Designing a nanobody against class A sortase

The target is class A sortase from Staphylococcus epidermidis.

Target sequence: MEQTYKNLNNGGLKFKPNSYVDNIKYLDSDKSKLDSNINYNFKSVKPINLLDIKDAKLDKRYVRGQIVIPSINLDLPILQGVSNNNLWFGASTMKSNQKLGEGNYALAGHTTDNSSLLFTPLHHIKYGDSIYLTDSVNIYIYKTDSIKIVSPNRGEVIRDDDNNKLLTLVTCSDVKGTNRLIIQAKFIKKEKLSQGNIGIFKL

Starting nanobody, numbered sequentially along its chain: QVQLVESGGGLVQSGDSLRLSCTASGRISRPLLRGWYRQAPGKRRELVADIFSTGITNYADSVKGRFTISRDNTKDTVYLQMNSLKPEDTAVYYCNAESLLFDLDYWGKGTQVTVSS

The two are predicted to dock like this:
């Protein structure tokens, strides 16, 4: 039995076709338009609404990457666009034109009553903890620099900063959604993803 | 390297139950979709059930209400509880783990389930 894992030894990682080809189509469609209406007031970052979980389905066309924070055992897909469906499966991009390693890359995720699911582990992150992201081409490394609780109307936290390359992670401060836990991390470096550095994603 | 090992297949009578297990030999910590597929002789492999790391499940219409997929993340194991088995459930059952970002799919060798009338 041959696994697709052997193909990684021949000089590179391969995107799944849906996550690569279909992404171009959906960046020009409904998710881009929805994200482009965000006015950077934090109230425009929709609170996480509960869906009937039995109707939720993973739409792989929105998969853009993966985020790993080893210190808190966080390992999630990154999905394009904040929607109720996407938030049940991982971390969701909050702005339509954000790019890893540039500006302020912002992700939203659920806090739940299960300490190990979705963005719930962020409540235990510490200053200096490393955050690893990949778009399947590169690995991007950030270090946690700020941990704050803010009101839901502080949308400026996700604005791009021309002088800094930031990662911003947003979740509810509790399961009631009273305030927001905001983690900000500074960009450290970008490396091409390879067999030598893919281990953080435990492939 | 991740390897998947199925167990729990066998020969049973119509109306019986079986529980299949699938254990990953390496750590699978990325957000994987785990699933069970089956293939009867002369037919294409078809999805039976899958489960995401958050616990969200999906079932083929032909098994809804009779089969239950579950996972134990502490053992890297996925289970398929198969109740009210019918002769048409006879197939080789394969477990699967799929990477969401990379072109990496893992398949077990399969376990035979045979349901006699």
């Amino acid at each position: 039995m041959e696994q697709t894992y052997k193909n990684l030894n021949n000089g590179g990682l391969k995107f799944k076709p849906n996550s690569y080809v279909d992404n171009i189509k959906y960046l020009d469609s409904d998710k881009s338009k929805l994200d482009s209406n965000i006015n950077y007031n934090f109230k425009s970052v929709k609170p996480i609404n509960l869906l009937d979980i039995k109707d939720a389905k993973l739409d792989k066309r929105y998969v853009r990457g993966q985020i790993v924070i080893p210190s808190i055992n966080l390992d999630l897909p990154i999905l394009q666009g904040v929607s109720n469906n996407n938030l049940w499966f991982g971390a969701s991009t909050m702005k339509s034109n954000q790019k890893l390693g540039e500006g302020n890359y912002a992700l939203a995720g659920h806090t739940t009553d299960n300490s190990s699911l979705l963005f719930t582990p962020l409540h235990h992150i510490k200053y200096g903890d490393s955050i690893y992201l990949t778009d399947s081409v590169n690995i991007y490394i950030y270090k946690t620099d700020s941990i704050k609780i803010v009101s839901p109307n502080r949308g400026e936290v996700i604005r791009d900063d021309d002088n800094n390359k930031l990662l911003t992670l947003v979740t509810c401060s509790d399961v009631k959604g009273t305030n927001r836990l905001i983690i900000q991390a500074k960009f450290i470096k970008k490396e091409k993803l390879s067999q030598g550095n893919i281990g953080i994603f435990k492939l | 390297q991740v390897q998947l090992v199925e167990s729990g297949g066998g020969l049973v009578q119509s109306g019986d139950s079986l529980r299949l297990s699938c254990t990953a030999s390496g750590r699978i910590s990325r957000p994987l979709l785990r699933g069970w597929y089956r293939q009867a002789p002369g037919k294409r492999r078809e999805l039976v059930a899958d489960i995401f790391s958050t616990g969200i499940t999906n079932y083929a219409d032909s098994v809804k209400g009779r089969f239950t997929i579950s996972r134990d993340n502490t053992k890297d194991t996925v289970y398929l509880q198969m109740n009210s088995l019918k002769p048409e459930d006879t197939a080789v059952y394969y477990c699967n783990a799929e990477s969401l970002l990379f072109d990496l799919d893992y398949w077990g060798k399969g376990t035979q389930v045979t349901v006699s009338s």

All structures and outcomes here are computed predictions, not laboratory measurements.

How does the starting nanobody respond to F52L in CDR2 and D103E in CDR3?

Result: The design ranks worse. Binder Phe52 originally lies against target Leu58, Pro77 and Phe89, while binder Asp103 only grazes target Lys16. Leucine may fill that hydrophobic patch less well, but the variant has no reliable pose to check.

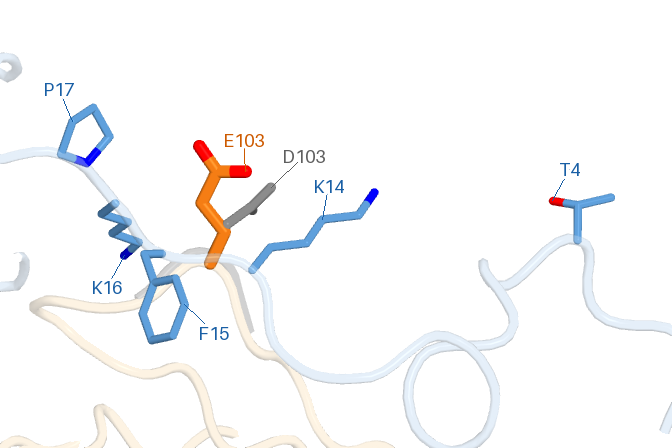
D103E near target Lys14 and Lys16, with the old side chain gray, the new one orange and target residues blue. The close-ups each come from a single predicted structure, whose polar contacts are dashed; some don't hold up in repeat predictions, and the text doesn't count them.

What about P31V in CDR1 with F52Y?

Result: It is predicted to bind far worse than the start. Binder Pro31 normally rests on target Gln66, Leu76 and Pro77. The model cannot place the variant confidently, and neither substitution can be blamed alone.

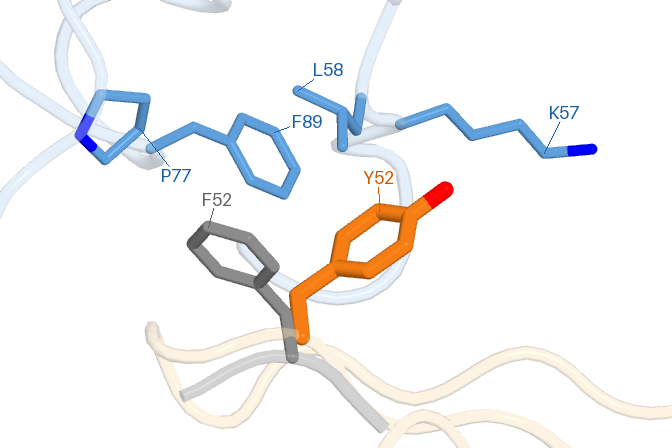
F52Y, overlaid on the earlier pose, beside target Leu58, Pro77 and Phe89.

How do R30Y and P31I, both in CDR1, compare with the start?

Result: They underperform by a wide margin in silico, with no dependable pose. Binder Arg30 had only brushed target Asp75 and Lys202. Both valine and isoleucine at binder position 31 now accompany large losses, suggesting that beta-branched side chains fit poorly there.

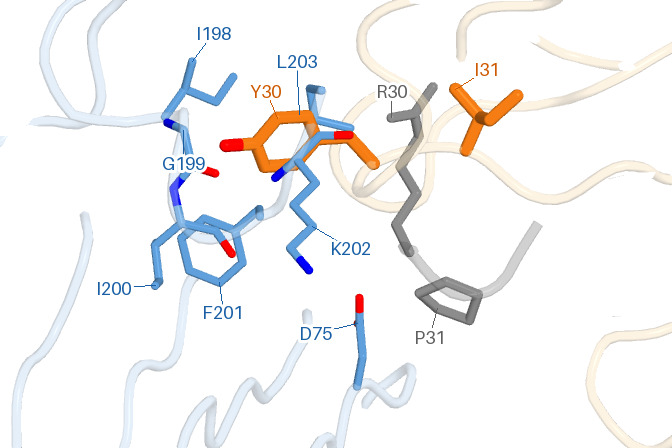
R30Y and P31I, overlaid on the earlier pose, near target Asp75 and Lys202.

What happens with P31G and L33P in the same loop?

Result: The ranking is about unchanged, and the start remains the current lead. In a shifted pose, binder Gly31 only skims target Asp75 and Pro77, and binder Pro33 loses leucine's faint contact with target Lys60. Proline's packing at position 31 therefore seems dispensable.

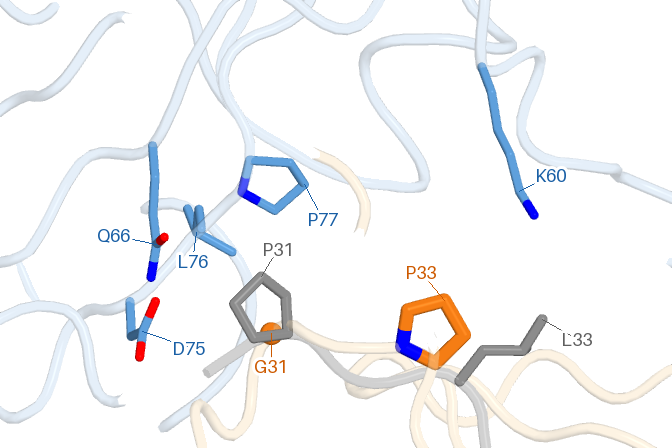
P31G and L33P with target Lys60, Asp75 and Pro77.

How does F52I fare alongside D105E in CDR3?

Result: The design is less likely to bind, by the model. Binder Ile52 keeps target Phe89 but loses Leu58 and Pro77, and binder position 105 loses its backbone hydrogen bond to target Thr4. Either loss could matter.

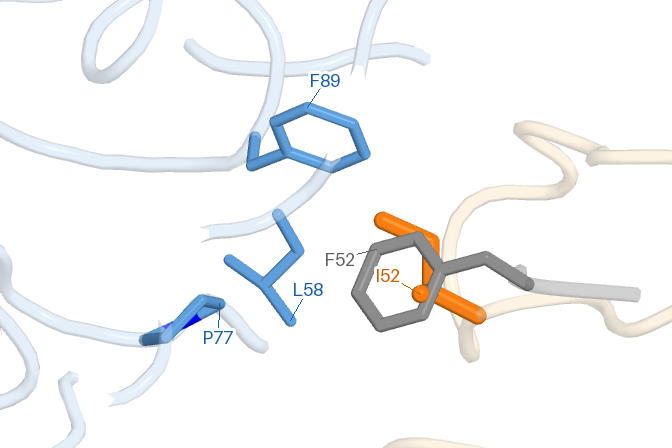
F52I facing target Leu58, Pro77 and Phe89.

What follows from L32F in CDR1 and T57A in CDR2?

Result: This design is predicted to bind far better and becomes the current lead, carrying both substitutions forward. Binder Leu32 had no stable contact, whereas Phe32 reaches target Leu203. Binder position 57 has no steady partner before or after. The larger ring's new hydrophobic contact is a plausible cause, though the substitutions are not separated.

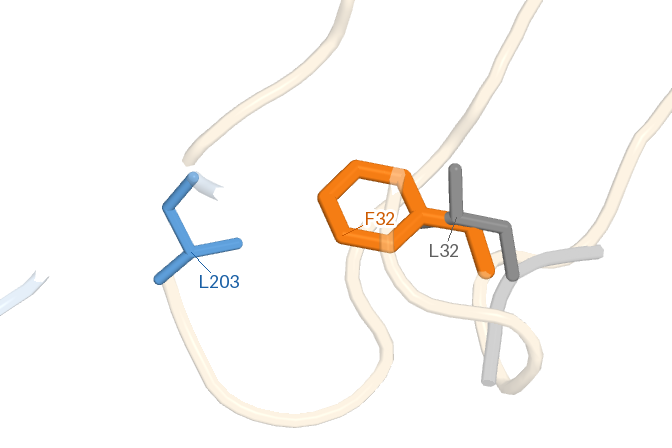
L32F beside target Leu203.

On this background, what do L100F and D103E in CDR3 do?

Result: The design ranks far worse. Binder Phe100 retains leucine's contacts with target Leu58, Lys60 and Val63 but loses Pro77. Binder Asp103 lies along target Lys14, Phe15 and Lys16 in the current lead, while Glu103 merely grazes target Tyr20. The pose moves, and binder Ser29 loses hydrogen bonds to target Gln66 and Asp75, perhaps adding to the cost.

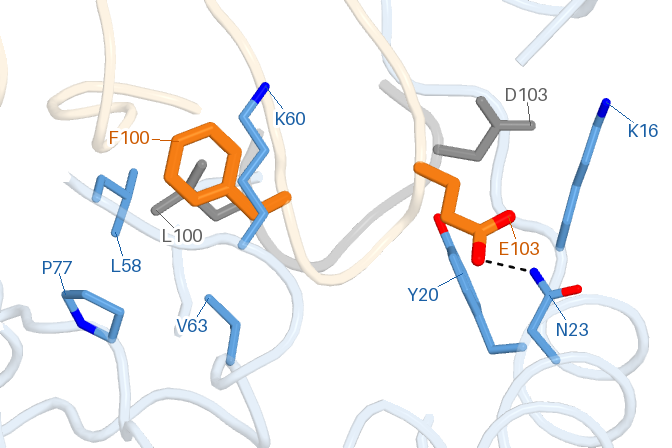
L100F and D103E among target Lys16, Tyr20, Leu58 and Pro77.

What if F32L is combined with I56N in CDR2?

Result: Predicted binding is far worse. Binder Ile56 nestles among target Ile53, Ala56, Trp88 and Phe89. In a shifted pose, Asn56 hydrogen-bonds to the target backbone at Ile53 and Ala56 but packs only against Phe89, probably a poor trade in a hydrophobic site. Binder Leu32 still meets target Leu203, although losing the ring may also contribute.

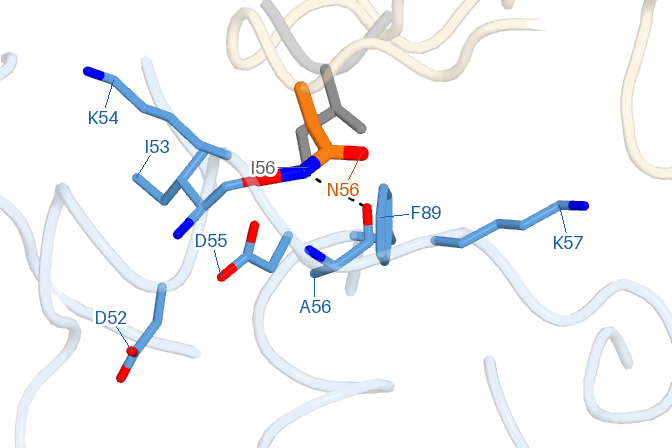
I56N near target Ile53, Ala56 and Phe89.

How do L33Q and L100E affect the current lead?

Result: The design underperforms in silico. Binder Glu100 keeps target Leu58 and Lys60 but gives up Val63 and Pro77, while binder Gln33 has no lasting contact. Charge may suit this largely nonpolar patch poorly. The altered pose adds a salt bridge from binder Asp50 to target Lys57, apparently too little to compensate.

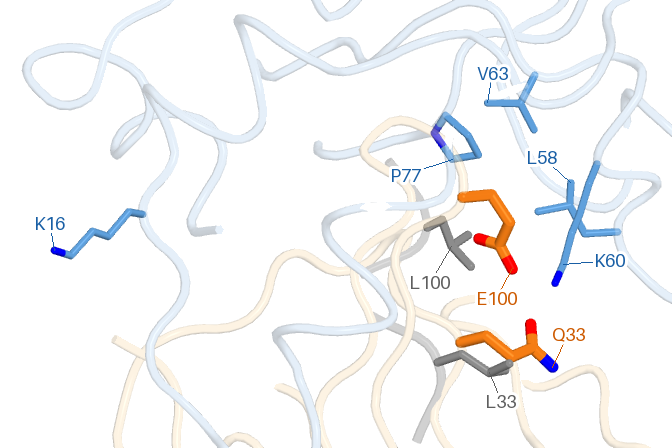
L100E and L33Q with target Leu58, Lys60, Val63 and Pro77.

What comes of exchanging CDR3 aromatics through F102Y and Y106F?

Result: The pair ranks worse. Binder Tyr102 keeps target Phe15 and Leu203 and gains Leu13, but loses Ser136, Leu193 and Ile198. Binder Phe106 keeps target Tyr5 and adds Gln3. The hydroxyl at position 102 may displace the ring from its hydrophobic seat.

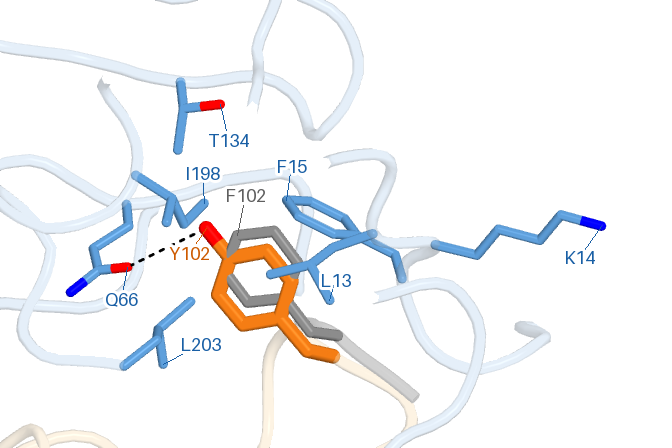
F102Y near target Leu13, Phe15, Ile198 and Leu203.

How does P31S perform together with F52Y?

Result: The design outperforms the current lead in silico and replaces it, so both substitutions stay. Binder Ser31 retains only target Leu76 from proline's contacts. Binder Tyr52 lies against target Leu58 and Phe89 and hydrogen-bonds to the Leu58 backbone, while binder Asn58 gains a bond to the backbone of target Ala56. These bonds may explain the gain. The earlier loss with F52Y could reflect its partner, P31V, or the different background.

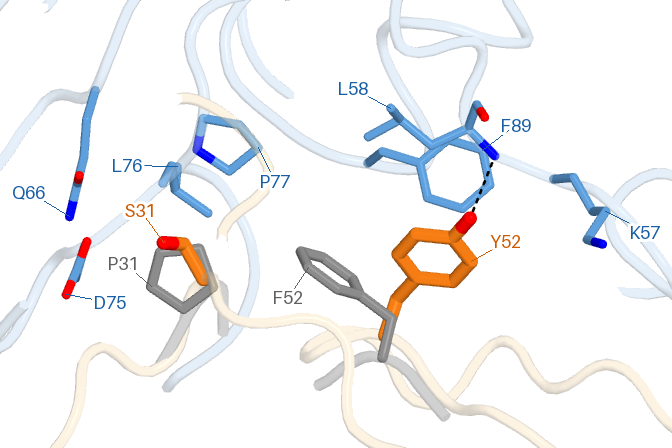
P31S and F52Y with target Leu58, Leu76 and Phe89.

What is the effect of L100F with F102T?

Result: Predicted binding is about the same, and neither is kept. As the pose shifts, binder Phe100 adds target Leu58, Lys60 and Val63 to leucine's Pro77 contact. Binder Thr102 keeps target Leu203 but loses Ser136 and Leu193. Gains and losses in packing may cancel.

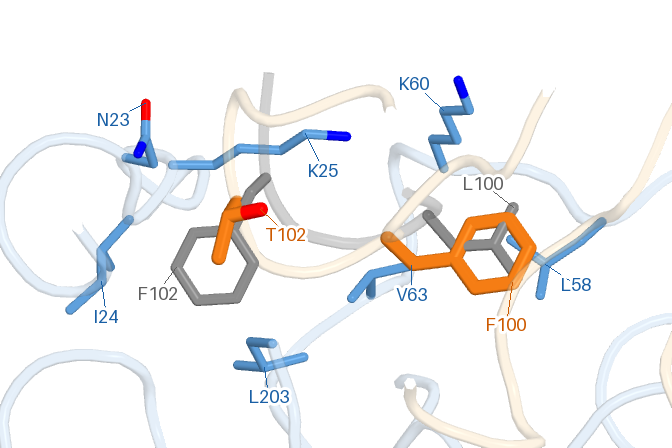
F102T and L100F near target Leu58, Lys60, Val63 and Leu203.

Where do F32S in CDR1 and L101P in CDR3 leave the design?

Result: By the model, it is far less likely to bind. Binder Ser32 no longer reaches target Leu203. Binder Pro101 keeps target Gly65 and gains Gln66, but loses Val63 and Ser136. Both substitutions remove hydrophobic bulk, and proline also constrains the backbone, so either could be responsible.

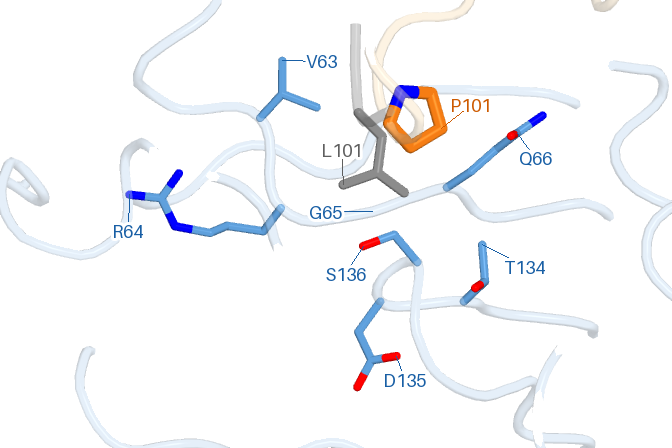
L101P beside target Val63, Gly65, Gln66 and Ser136.

What do L104V and D105E change in CDR3?

Result: The design ranks level with the current lead, which stays. The shorter binder Val104 barely reaches target Leu203, against which leucine had packed. Binder Glu105 brushes target Thr4 and Tyr5, where aspartate had no steady contact. This tolerance hints that F52I drove the earlier loss involving D105E.

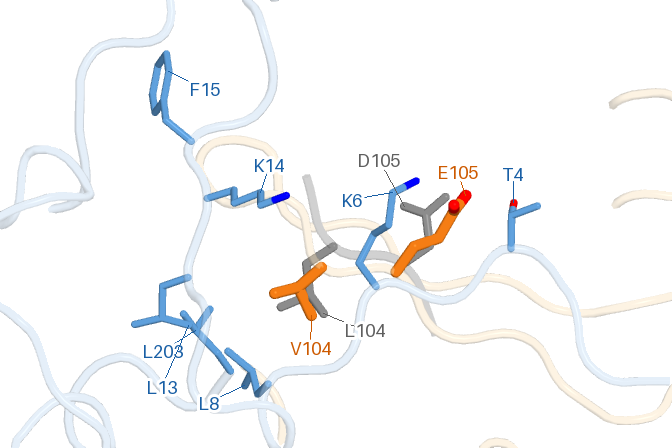
L104V and D105E with target Thr4 and Leu203.

How does the nanobody respond to I56R and Y106L?

Result: It underperforms heavily in silico. In a shifted pose, binder Arg56 contacts target Lys54, Phe89 and the Ala56 backbone but loses Ile53 and Trp88. Binder Leu106 cannot make tyrosine's hydrogen bond to the backbone of target Leu203, and binder Asn58 also loses its bond. The damage may come from both sites.

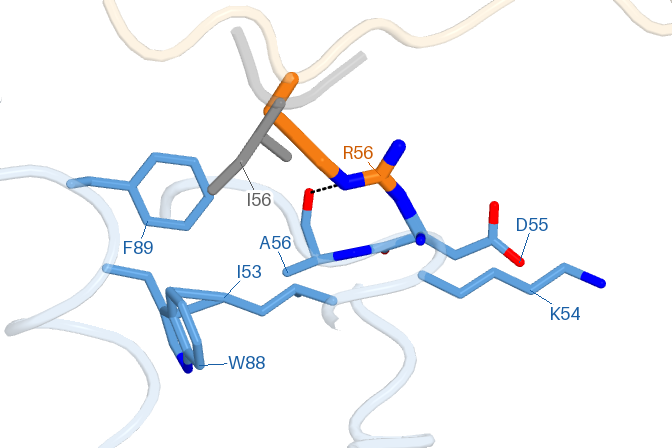
I56R among target Ile53, Lys54, Trp88 and Phe89.

And what of I56T with D103N?

Result: This design is predicted to bind worse. Binder Thr56 hydrogen-bonds to target Trp88 and keeps Phe89 but loses Ile53 and Ala56. Binder Asn103 gives up only faint contacts with target Lys14 and Lys16, so reduced hydrophobic packing at position 56 seems the likelier cause.

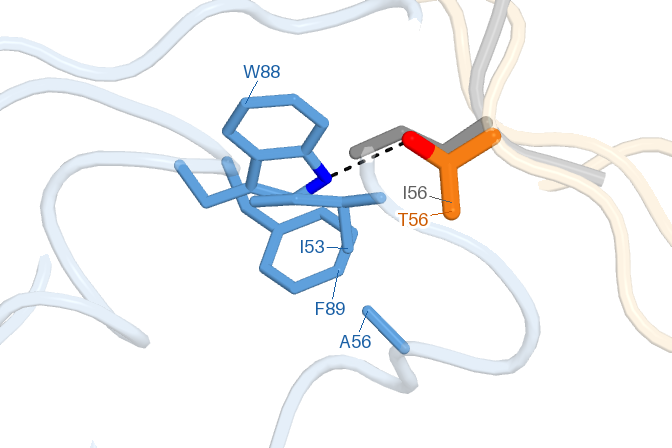
I56T facing target Ile53, Ala56, Trp88 and Phe89.

What happens when F32W and F102W enlarge both rings?

Result: The design is about as likely to bind, by the model, and is not adopted. Binder Trp32 still meets target Leu203. Binder Trp102 adds target Leu13 and Ile198 to phenylalanine's contacts. The contacts do not explain why this extra packing brings no gain.

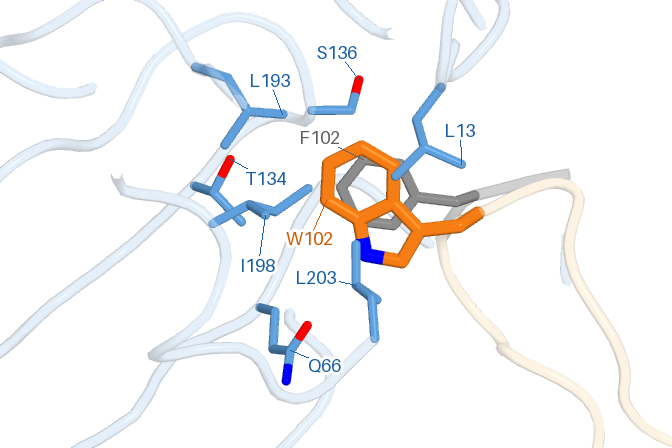
F102W among target Leu13, Ser136, Leu193, Ile198 and Leu203.

The best design carries P31S, L32F, F52Y and T57A, ranks far better than the start, and has a confidently predicted interface.

Final sequence: QVQLVESGGGLVQSGDSLRLSCTASGRISRSFLRGWYRQAPGKRRELVADIYSTGIANYADSVKGRFTISRDNTKDTVYLQMNSLKPEDTAVYYCNAESLLFDLDYWGKGTQVTVSS

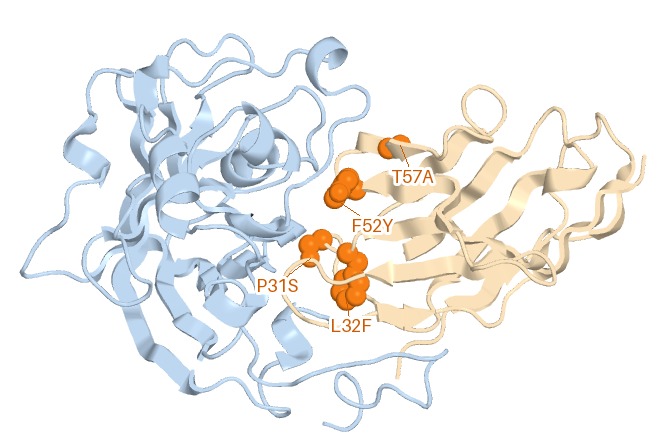
The final complex, with the target pale blue, the binder pale orange and side chains that differ from the start as orange spheres.

For this target, the predictions favor hydrophobic packing edged with hydrogen bonds. In CDR2, they favor binder Ile56 against target Ile53, Ala56, Trp88 and Phe89, and binder Tyr52 against target Leu58 and Phe89. In CDR1, they favor a small residue such as serine at position 31 and an aromatic ring at 32 against target Leu203. In CDR3, binder Leu100, Leu101 and Phe102 supply packing, with tryptophan tolerated at 102. Binder Ser29 bonds to target Gln66 and Asp75, and binder Glu98 pairs with target Lys60, though neither is tested by substitution.

The predictions argue against polar or charged residues at binder position 56, aliphatic residues at 52, beta-branching at 31, serine at 32, glutamate at 100, proline at 101, tyrosine at 102 and replacing Tyr106. Because every substitution comes paired with another, each of these preferences remains an inference.